# Complementing a Mixed-Charge Surface: Successive Replacements in a Nanobody Interface

The site studied here poses a problem of mixed chemistry. Basic and acidic side chains lie close together on its helices and loops, with greasy patches between them. A binder must answer each charge with a suitable partner, cover the greasy patches, and avoid burying polar groups that find no partner. The target is an ATP-binding protein from a Clostridiaceae bacterium, and the binder is a nanobody, numbered sequentially along its chain.

Target sequence: MIKVIYGPKGTGKTKLLVDSANRMAKQAKGTVVFIDDSTKLIYDLSHRIRFVNVSEYPPLNHESFFGFICGILSQDYDIEGIFIDRINFITKENIEEFESFFKKLKVLAENHKTLFFITLNGPAEKMPDFLRQYTE

Starting nanobody: QVQLVESGGGLVQAGGSLRLSCAASGSVSNILYMGWYRQAPGKQRELVAAISYGGSTDYADSVKGRFTISRDNAKNTVYLQMNSLKPGDTAVYYCNLWLYLGRKAYQYWGQGTQVTVSS

Predicted complex (target, then binder):
Amino acid sequence: MIKVIYGPKGTGKTKLLVDSANRMAKQAKGTVVFIDDSTKLIYDLSHRIRFVNVSEYPPLNHESFFGFICGILSQDYDIEGIFIDRINFITKENIEEFESFFKKLKVLAENHKTLFFITLNGPAEKMPDFLRQYTE
Amino acid sequence: QVQLVESGGGLVQAGGSLRLSCAASGSVSNILYMGWYRQAPGKQRELVAAISYGGSTDYADSVKGRFTISRDNAKNTVYLQMNSLKPGDTAVYYCNLWLYLGRKAYQYWGQGTQVTVSS
């Protein structure tokens, strides 16, 4: 399952994502992963969460980021949830570039029984149609 | 099974206030967050406000500063205080809940409550 929280820039979506990750981590038997482009959130996350700072690695686009996620899953068969803050800030791409990414991610999430929680920043009136299935 | 019961909708004059409530009942363990969505006639459903179990909030820009989401974790109830209502806020308001159980996420929706703001 994939859940996307889409909306304008603000701290509310990130805090919502962090709190949801911490809630899941208390109850999960397996691993919860949190992916961000900085270390600013590390002190807000439970120490049980595997934090991944993508800024430690070469720049990613939506295709290489998908491969990055596959690499994470290949190392740990017991990942229950992956939380991704501001995915369009990680790749620095327009949200419209992500249609194929989400299509592939849906298959990946189903095959691995992994929950994906993702935030994206953008104006409400400019939300791409392909995202609607993930926001409801 | 989870049931969401919404209340507090109705007809109000522009500039007025309403308070919506949504109570979750049934097998309501492991709630990740709850929220309010709305759908105006001829429009797509949109997020209005969300609140995490820990109390963190997110608001649509169109309602920020006018609407306040809050929750009572002991009652598994979420509230939406709507102030300074405008005719553009006229919509069916839906309660939404996400929970995590047995390595699966589940999403539940209320039946919706009508809010009508007259000029």
């Amino acid at each position: 399952m994939i859940k996307v929280i889409y909306g304008p820039k603000g701290t509310g979506k990130t805090k919502l994502l962090v709190d949801s990750a911490n809630r899941m981590a208390k109850q999960a038997k397996g691993t919860v992963v949190f992916i961000d482009d900085s270390t600013k959130l590390i002190y807000d996350l439970s120490h049980r969460i595997r934090f991944v700072n993508v800024s430690e690695y070469p720049p990613l686009n939506h295709e290489s980021f998908f491969g990055f996620i596959c690499g994470i899953l290949s190392q740990d068969y017991d990942i229950e949830g992956i939380f991704i803050d501001r995915i369009n800030f990680i790749t620095k791409e327009n949200i419209e570039e992500f249609e194929s990414f989400f299509k592939k991610l849906k298959v990946l999430a189903e095959n691995h029984k992994t929950l994906f929680f993702i935030t994206l920043n953008g104006p409400a009136e400019k939300m791409p149609d392909f995202l609607r299935q993930y926001t409801e | 099974q989870v049931q969401l019961v919404e209340s507090g909708g109705g007809l109000v004059q522009a500039g007025g206030s309403l308070r919506l409530s949504c109570a979750a009942s049934g097998s309501v363990s492991n709630i990740l967050y709850m929220g309010w969505y709305r759908q105006a006639p001829g429009k797509q459903r949109e997020l209005v406000a969300a609140i995490s179990y820990g109390g963190s909030t997110d608001y649509a820009d169109s309602v920020k500063g006018r609407f306040t989401i809050s929750r009572d974790n002991a009652k598994n109830t979420v509230y939406l205080q709507m102030n300074s209502l405008k005719p553009g806020d006229t919509a069916v308001y839906y309660c939404n809940l996400w929970l995590y159980l047995g390595r699966k996420a589940y999403q539940y929706w209320g039946q919706g409550t009508q809010v009508t703001v007259s000029s």

Every structure and every outcome below is computed, judged from the modelled interface and not measured. Each candidate is compared with the incumbent, the best design so far, and takes its place only if it is predicted to be better.

## 1. G54->L + S56->D

Both replacements lie in CDR2. In the incumbent, G54 only just reaches target D19, while S56 packs against target K15 and hydrogen-bonds to D19 through both backbone and side chain. The pair is predicted to make the nanobody bind the target far worse, and the incumbent stays. The model settles on no reliable arrangement, so no new contacts can be read. Aspartate brings a second negative charge towards D19, and repulsion is a plausible cause, but the leucine may share the blame.

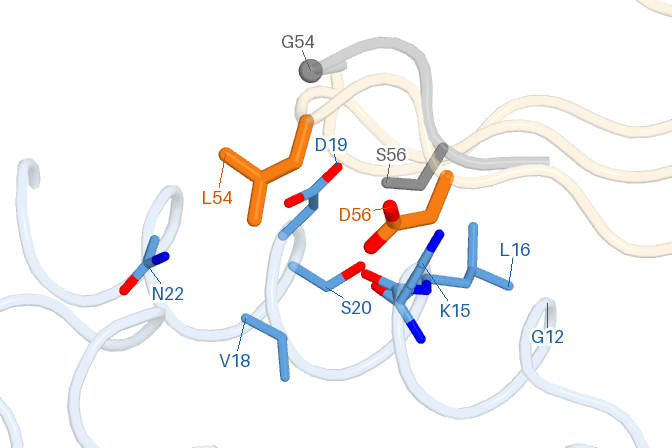
Close-up of G54->L + S56->D laid onto the earlier design's pose, with the old side chains gray, the new ones orange and target residues, including K15 and D19, blue. In every panel, a dashed line is a polar contact in that particular model; only those that persist from model to model count as bonds in the text.

## 2. Y53->K

Y53, also in CDR2, lays its aromatic ring against target R23. As a variant of the incumbent, the lysine candidate is predicted to be a much weaker binder, and it is set aside. Its binding pose is too uncertain to yield contacts. The likely reason is charge: lysine sets a positive group near the positive R23, where tyrosine offered a neutral ring.

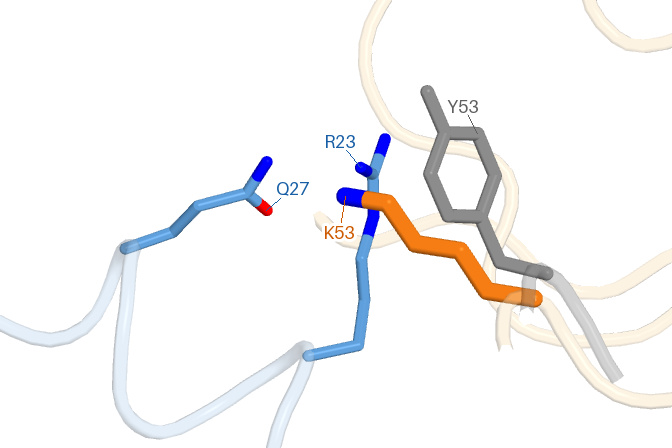
Close-up of Y53->K laid onto the earlier design's pose, with target residues R23 and Q27.

## 3. Y100->L

Y100 sits in CDR3, where it packs against target M24 and L115 and hydrogen-bonds to target E80. With leucine here, the binder is expected to bind far less tightly, so the incumbent is kept. No dependable pose emerges. Leucine is greasy enough for M24 but cannot hydrogen-bond to E80 and has no aromatic ring; the model does not show which loss matters, if either does.

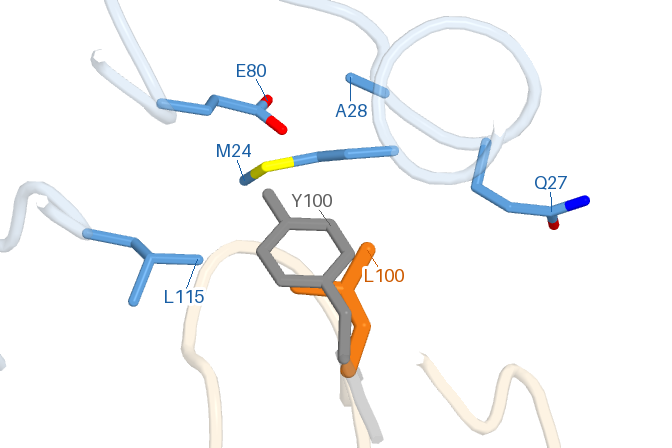
Close-up of Y100->L, with target residues including M24, E80 and L115.

## 4. Y53->Q + S56->Y + R103->N

This candidate changes two CDR2 residues and one in CDR3. Y53 packs on target R23, and S56 contacts K15 and D19 as before. R103 forms a salt bridge with target D78 and E80. In the triple variant, predicted recognition of the target is far poorer, and the incumbent remains. The interface is not modelled with any confidence. Asparagine carries no charge to answer the two acids, a probable cost, though the three effects cannot be separated.

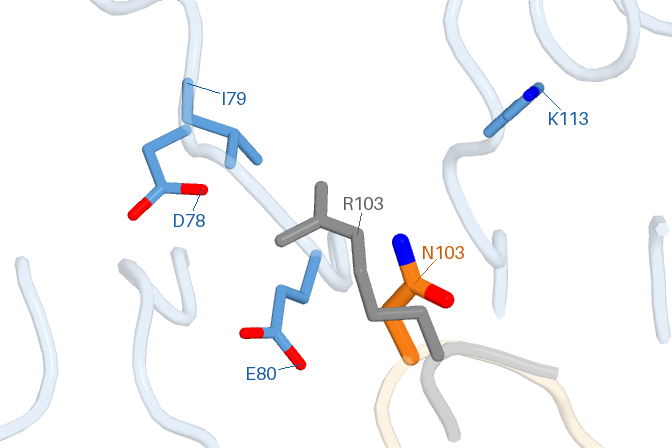
Close-up of R103->N laid onto the earlier design's pose, with target residues including D78 and E80.

## 5. W98->L + Q107->E

Both positions are in CDR3. W98 packs on target M1 and K3; Q107 hydrogen-bonds to the backbone of target E136. Following this double replacement, the modelled complex shows improved binding, and the candidate becomes the incumbent. L98 now packs on M1 and F117, while E107 packs on M1 and forms a salt bridge with K3. Elsewhere, binder Y33 loses its hydrogen bond to K3 but reaches I5, and Q44 gains one to D129. Leucine suits the greasy M1 and F117, and glutamate complements K3, but the gain cannot be assigned to either.

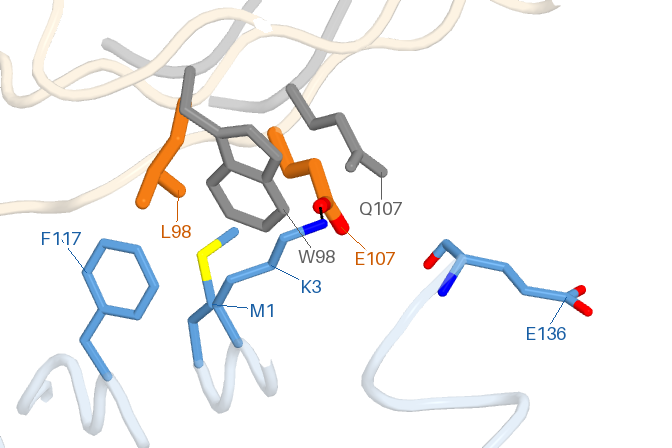
Close-up of W98->L + Q107->E, with target residues M1, K3, F117 and E136.

## 6. Y59->S

Y59 lies at the end of CDR2 and has no steady contact with the target. The serine variant's affinity probably stays level with that of the incumbent, which is retained. S59 comes only marginally near target T11. A side chain that contributes little contact can plausibly be trimmed at little cost.

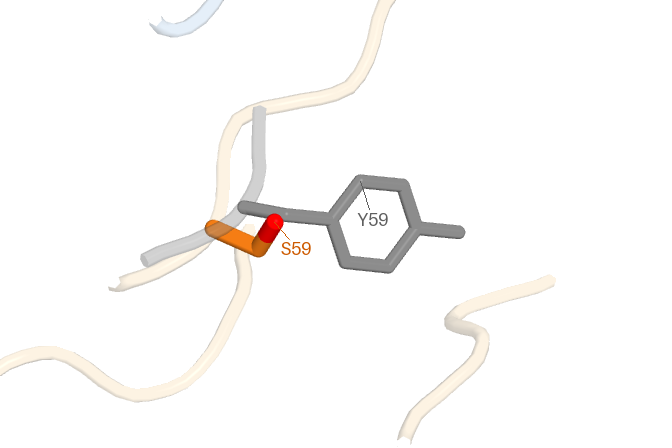
Close-up of Y59->S, with no target residue close enough to be drawn.

## 7. Y33->F + Y100->R

Y33, in CDR1, packs on target K3, I5, L16 and F117. Y100, in CDR3, packs on M24, Q27, A28 and E80 and hydrogen-bonds to E80. Together, the replacements are predicted to make the nanobody bind far worse, and the incumbent stands. The model gives no trustworthy pose. Arginine could in principle pair with E80, so simple charge matching does not account for the result, and the contacts leave it unexplained.

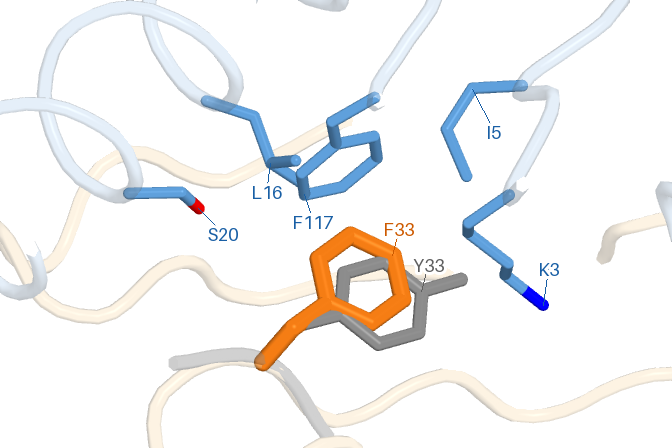
Close-up of Y33->F laid onto the earlier design's pose, with target residues including K3, L16 and F117.

## 8. Y100->F + R103->G

These CDR3 residues both meet target E80: Y100 through packing and a hydrogen bond, R103 through a salt bridge that also includes D78. As a variant of the incumbent, this candidate is predicted to be a far weaker binder and is not adopted. No clear binding arrangement is found. Glycine removes the whole charged side chain opposite two acids, which is the likelier source of harm, but the pair does not prove it.

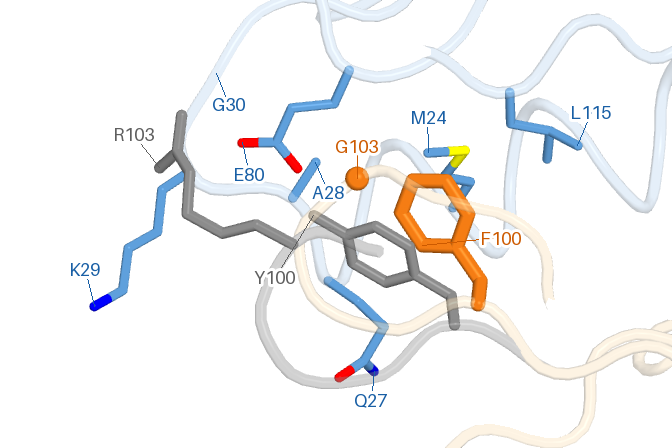
Close-up of Y100->F + R103->G laid onto the earlier design's pose, with target residues including M24 and E80.

## 9. D58->A

D58, in CDR2, packs on target G12 and K13 without a recorded hydrogen bond or salt bridge. With alanine here, the binder is expected to bind far more tightly, and the candidate becomes the incumbent. A58 keeps only the contact with G12. Nearby, Y33 regains its hydrogen bond to K3 but loses packing on I5 and L16, while A50 now packs on L16. The likely gain is relief from holding a charged group at the interface without a firm partner.

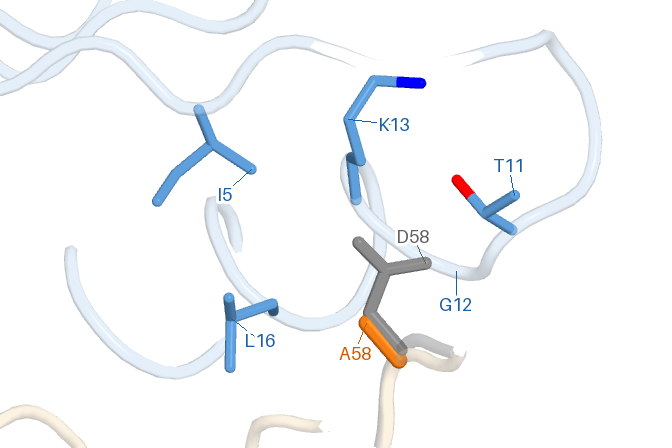
Close-up of D58->A, with target residues including G12, K13 and L16.

## 10. G54->R + R103->L

G54 in CDR2 just grazes target D19, and R103 in CDR3 keeps its salt bridge with D78 and E80. In this double variant, predicted recognition of the target is far poorer, and the incumbent is unchanged. Again the pose cannot be trusted. Leucine leaves both acids without their positive partner, a probable cost; the contribution of the arginine at 54 remains unknown.

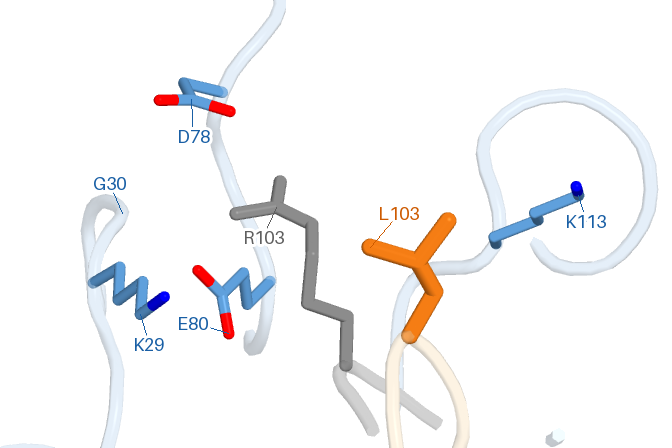
Close-up of R103->L laid onto the earlier design's pose, with target residues including D78 and E80.

## 11. S52->N

S52, in CDR2, packs on target D19 and hydrogen-bonds to it. Following replacement by asparagine, the modelled complex shows essentially unchanged binding, so the incumbent is kept. The pose shifts, and N52 scarcely meets D19. Y33 and S56 lose contacts with K3 and K15 respectively, whereas Y33 and framework L47 gain packing on L16. This added greasy contact may offset the lost polar ones.

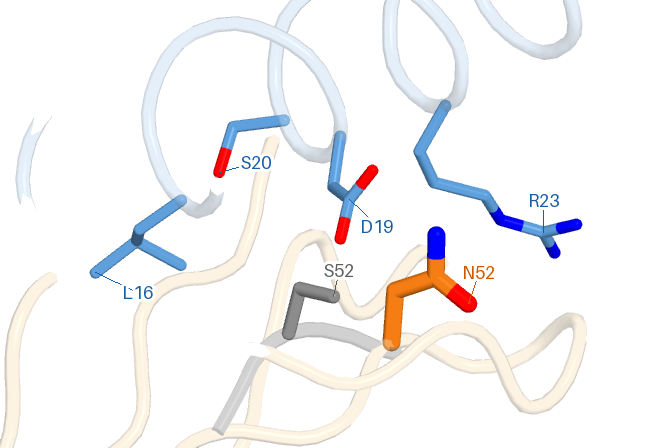
Close-up of S52->N, with target residues L16, D19, S20 and R23.

## 12. A58->D + L98->W

This candidate restores the starting residues at two positions. A58 packs on target G12; L98 packs on M1 and F117. The variant's predicted affinity probably sinks far below the incumbent's, and it is rejected. Yet D58 hydrogen-bonds to T11 and packs on G12 and K13, while W98 covers M1, K3 and L115. Extra contacts therefore do not guarantee a better interface. The earlier single replacement at 58 suggests that aspartate's charge is part of the cost; tryptophan's share is unresolved.

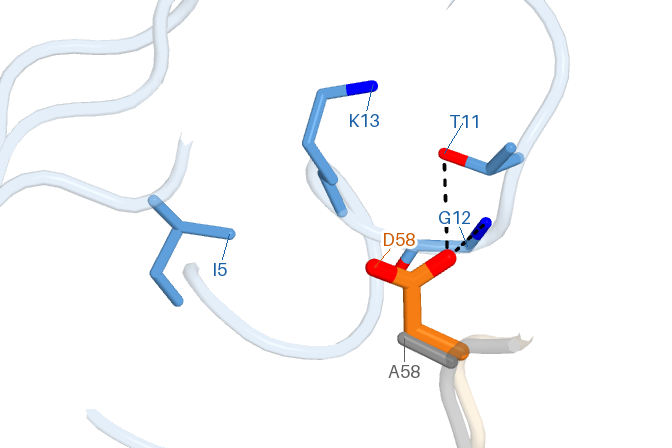
Close-up of A58->D, with target residues including T11, G12 and K13.

## 13. N30->G

N30, in CDR1, packs on target Q27. Glycine is predicted to make the nanobody bind the target better, and the candidate becomes the incumbent. G30 makes only marginal contact with R23 and Q27, and L98 loses its packing on M1. With contacts lost and none gained, the modelled interface does not explain the improvement.

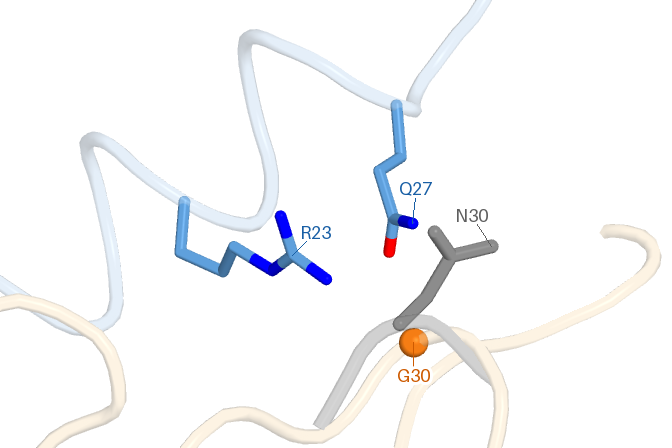
Close-up of N30->G, with target residues R23 and Q27.

## 14. I31->V + G54->A + L101->S

I31, in CDR1, hydrogen-bonds to target R23 through its backbone. G54 in CDR2 barely meets D19, and L101 in CDR3 has no steady contact. As a variant of the incumbent, the triple candidate is predicted to be a stronger binder and is carried forward. V31 keeps the backbone bond, A54 packs on D19, and S101 still touches nothing steadily. Y33 gains packing on L16 and L98 on M1, though S56 loses its backbone hydrogen bond to D19. The small A54 may help, but the three replacements are not separated.

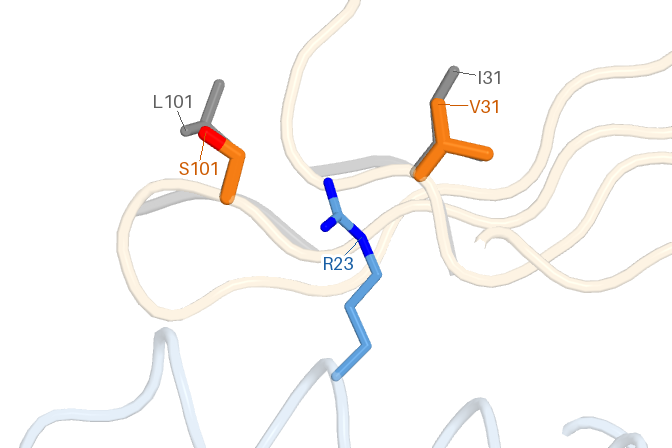
Close-up of I31->V + L101->S, with target residue R23.

## 15. A50->V

A50, in CDR2, packs on target L16. With valine, the binder is expected to bind less tightly, and the incumbent stays. V50 touches the same leucine, so the contacts alone do not account for the loss. Valine's greater bulk may crowd this spot.

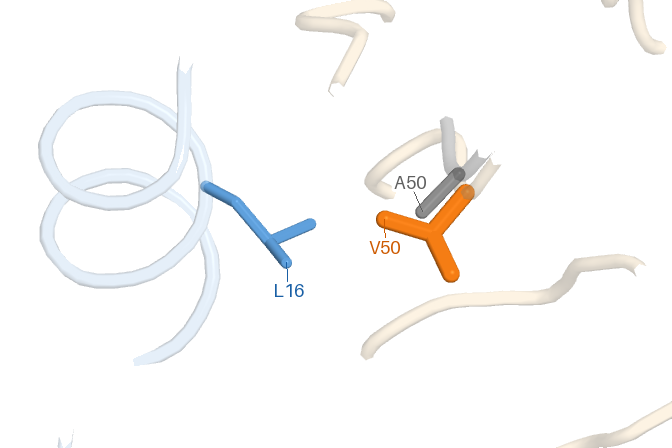
Close-up of A50->V, with target residue L16.

## 16. Y100->F

Y100 packs on target M24 and E80 and hydrogen-bonds to E80. In the phenylalanine variant, predicted recognition of the target is intact but no better, so the incumbent is retained. F100 gives up the hydrogen bond and packs on M24, Q27, A28 and E80. The wider packing may compensate for the missing polar contact.

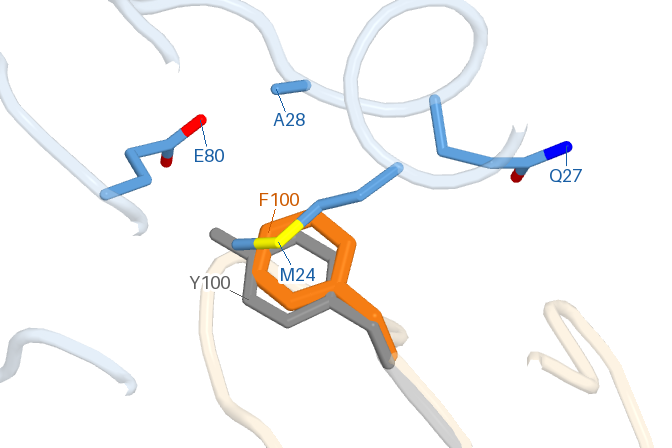
Close-up of Y100->F, with target residues M24, Q27, A28 and E80.

## 17. Y33->L + Y53->F + Y100->D

Y33 hydrogen-bonds to target K3 and packs on L16 and F117; Y53 packs on R23; Y100 contacts M24 and E80. Following the three replacements, the modelled complex shows about the same binding, and the incumbent is kept. L33 and F53 preserve their predecessors' packing, but L33 loses the bond to K3. D100 still packs on M24 and E80, despite placing like charge near E80. Binder N96 gains a hydrogen bond to K3, which may offset part of the loss.

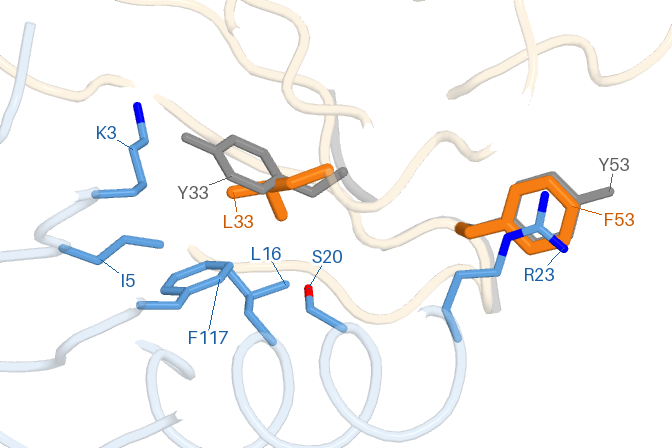
Close-up of Y33->L + Y53->F, with target residues including K3, L16, R23 and F117.

## 18. E107->Q

E107 packs on target M1 and K3 and forms a salt bridge with K3. The glutamine variant's affinity probably stays level with the incumbent's, so the incumbent stands. Q107 keeps the packing and hydrogen-bonds to K3 and to the backbone of E136. These neutral polar contacts plausibly make up for the lost charge pairing.

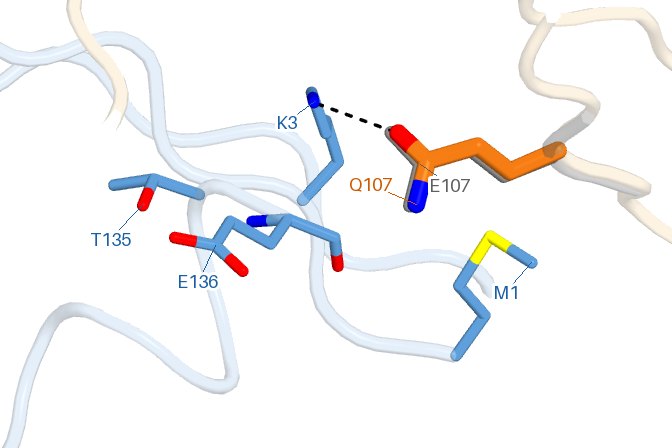
Close-up of E107->Q, with target residues M1, K3, T135 and E136.

## The resulting design and what the site favors

The best design is the one reached with I31->V + G54->A + L101->S, which also carries the earlier gains at 30, 58, 98 and 107. It is predicted to bind far better than the starting nanobody.

Final nanobody: QVQLVESGGGLVQAGGSLRLSCAASGSVSGVLYMGWYRQAPGKQRELVAAISYAGSTAYADSVKGRFTISRDNAKNTVYLQMNSLKPGDTAVYYCNLLLYSGRKAYEYWGQGTQVTVSS

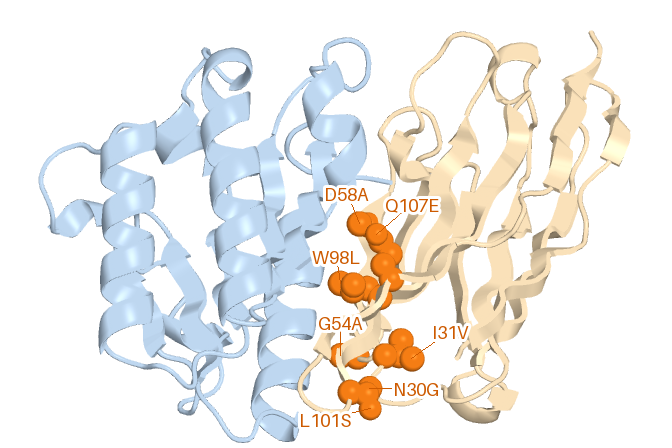
The whole final complex, with the target pale blue, the binder pale orange and the side chains that differ from the start shown as orange spheres.

The predictions favor keeping arginine at 103, facing target D78 and E80. Asparagine, glycine and leucine all accompany large losses there, though always alongside other replacements. At 53, an aromatic ring suits R23: lysine alone is strongly unfavorable, while phenylalanine is tolerated within a triple.

Position 58 wants a small, uncharged side chain near G12 and K13; aspartate is best avoided. Alanine at 50 is preferred to valine against L16. Leucine at 98 fits the patch around M1 and F117, although its benefit over tryptophan is never isolated. Either glutamate or glutamine serves at 107 beside K3.

Position 100 depends on context. Leucine fails in the starting design, yet phenylalanine later matches tyrosine, and even aspartate is tolerated alongside other changes. Tyrosine at 33 covers L16 and F117 and can reach K3, but leucine is also accepted in that same combination.

Near D19, serine and asparagine are about equal at 52, and serine at 56 is the safer choice, since aspartate and tyrosine appear only in failing combinations. Glycine at 30 is favored for reasons the contacts do not reveal. Overall, the predictions favor matched charges at the acidic pair, compact side chains around G12 and L16, and caution in treating additional contacts as proof of improvement.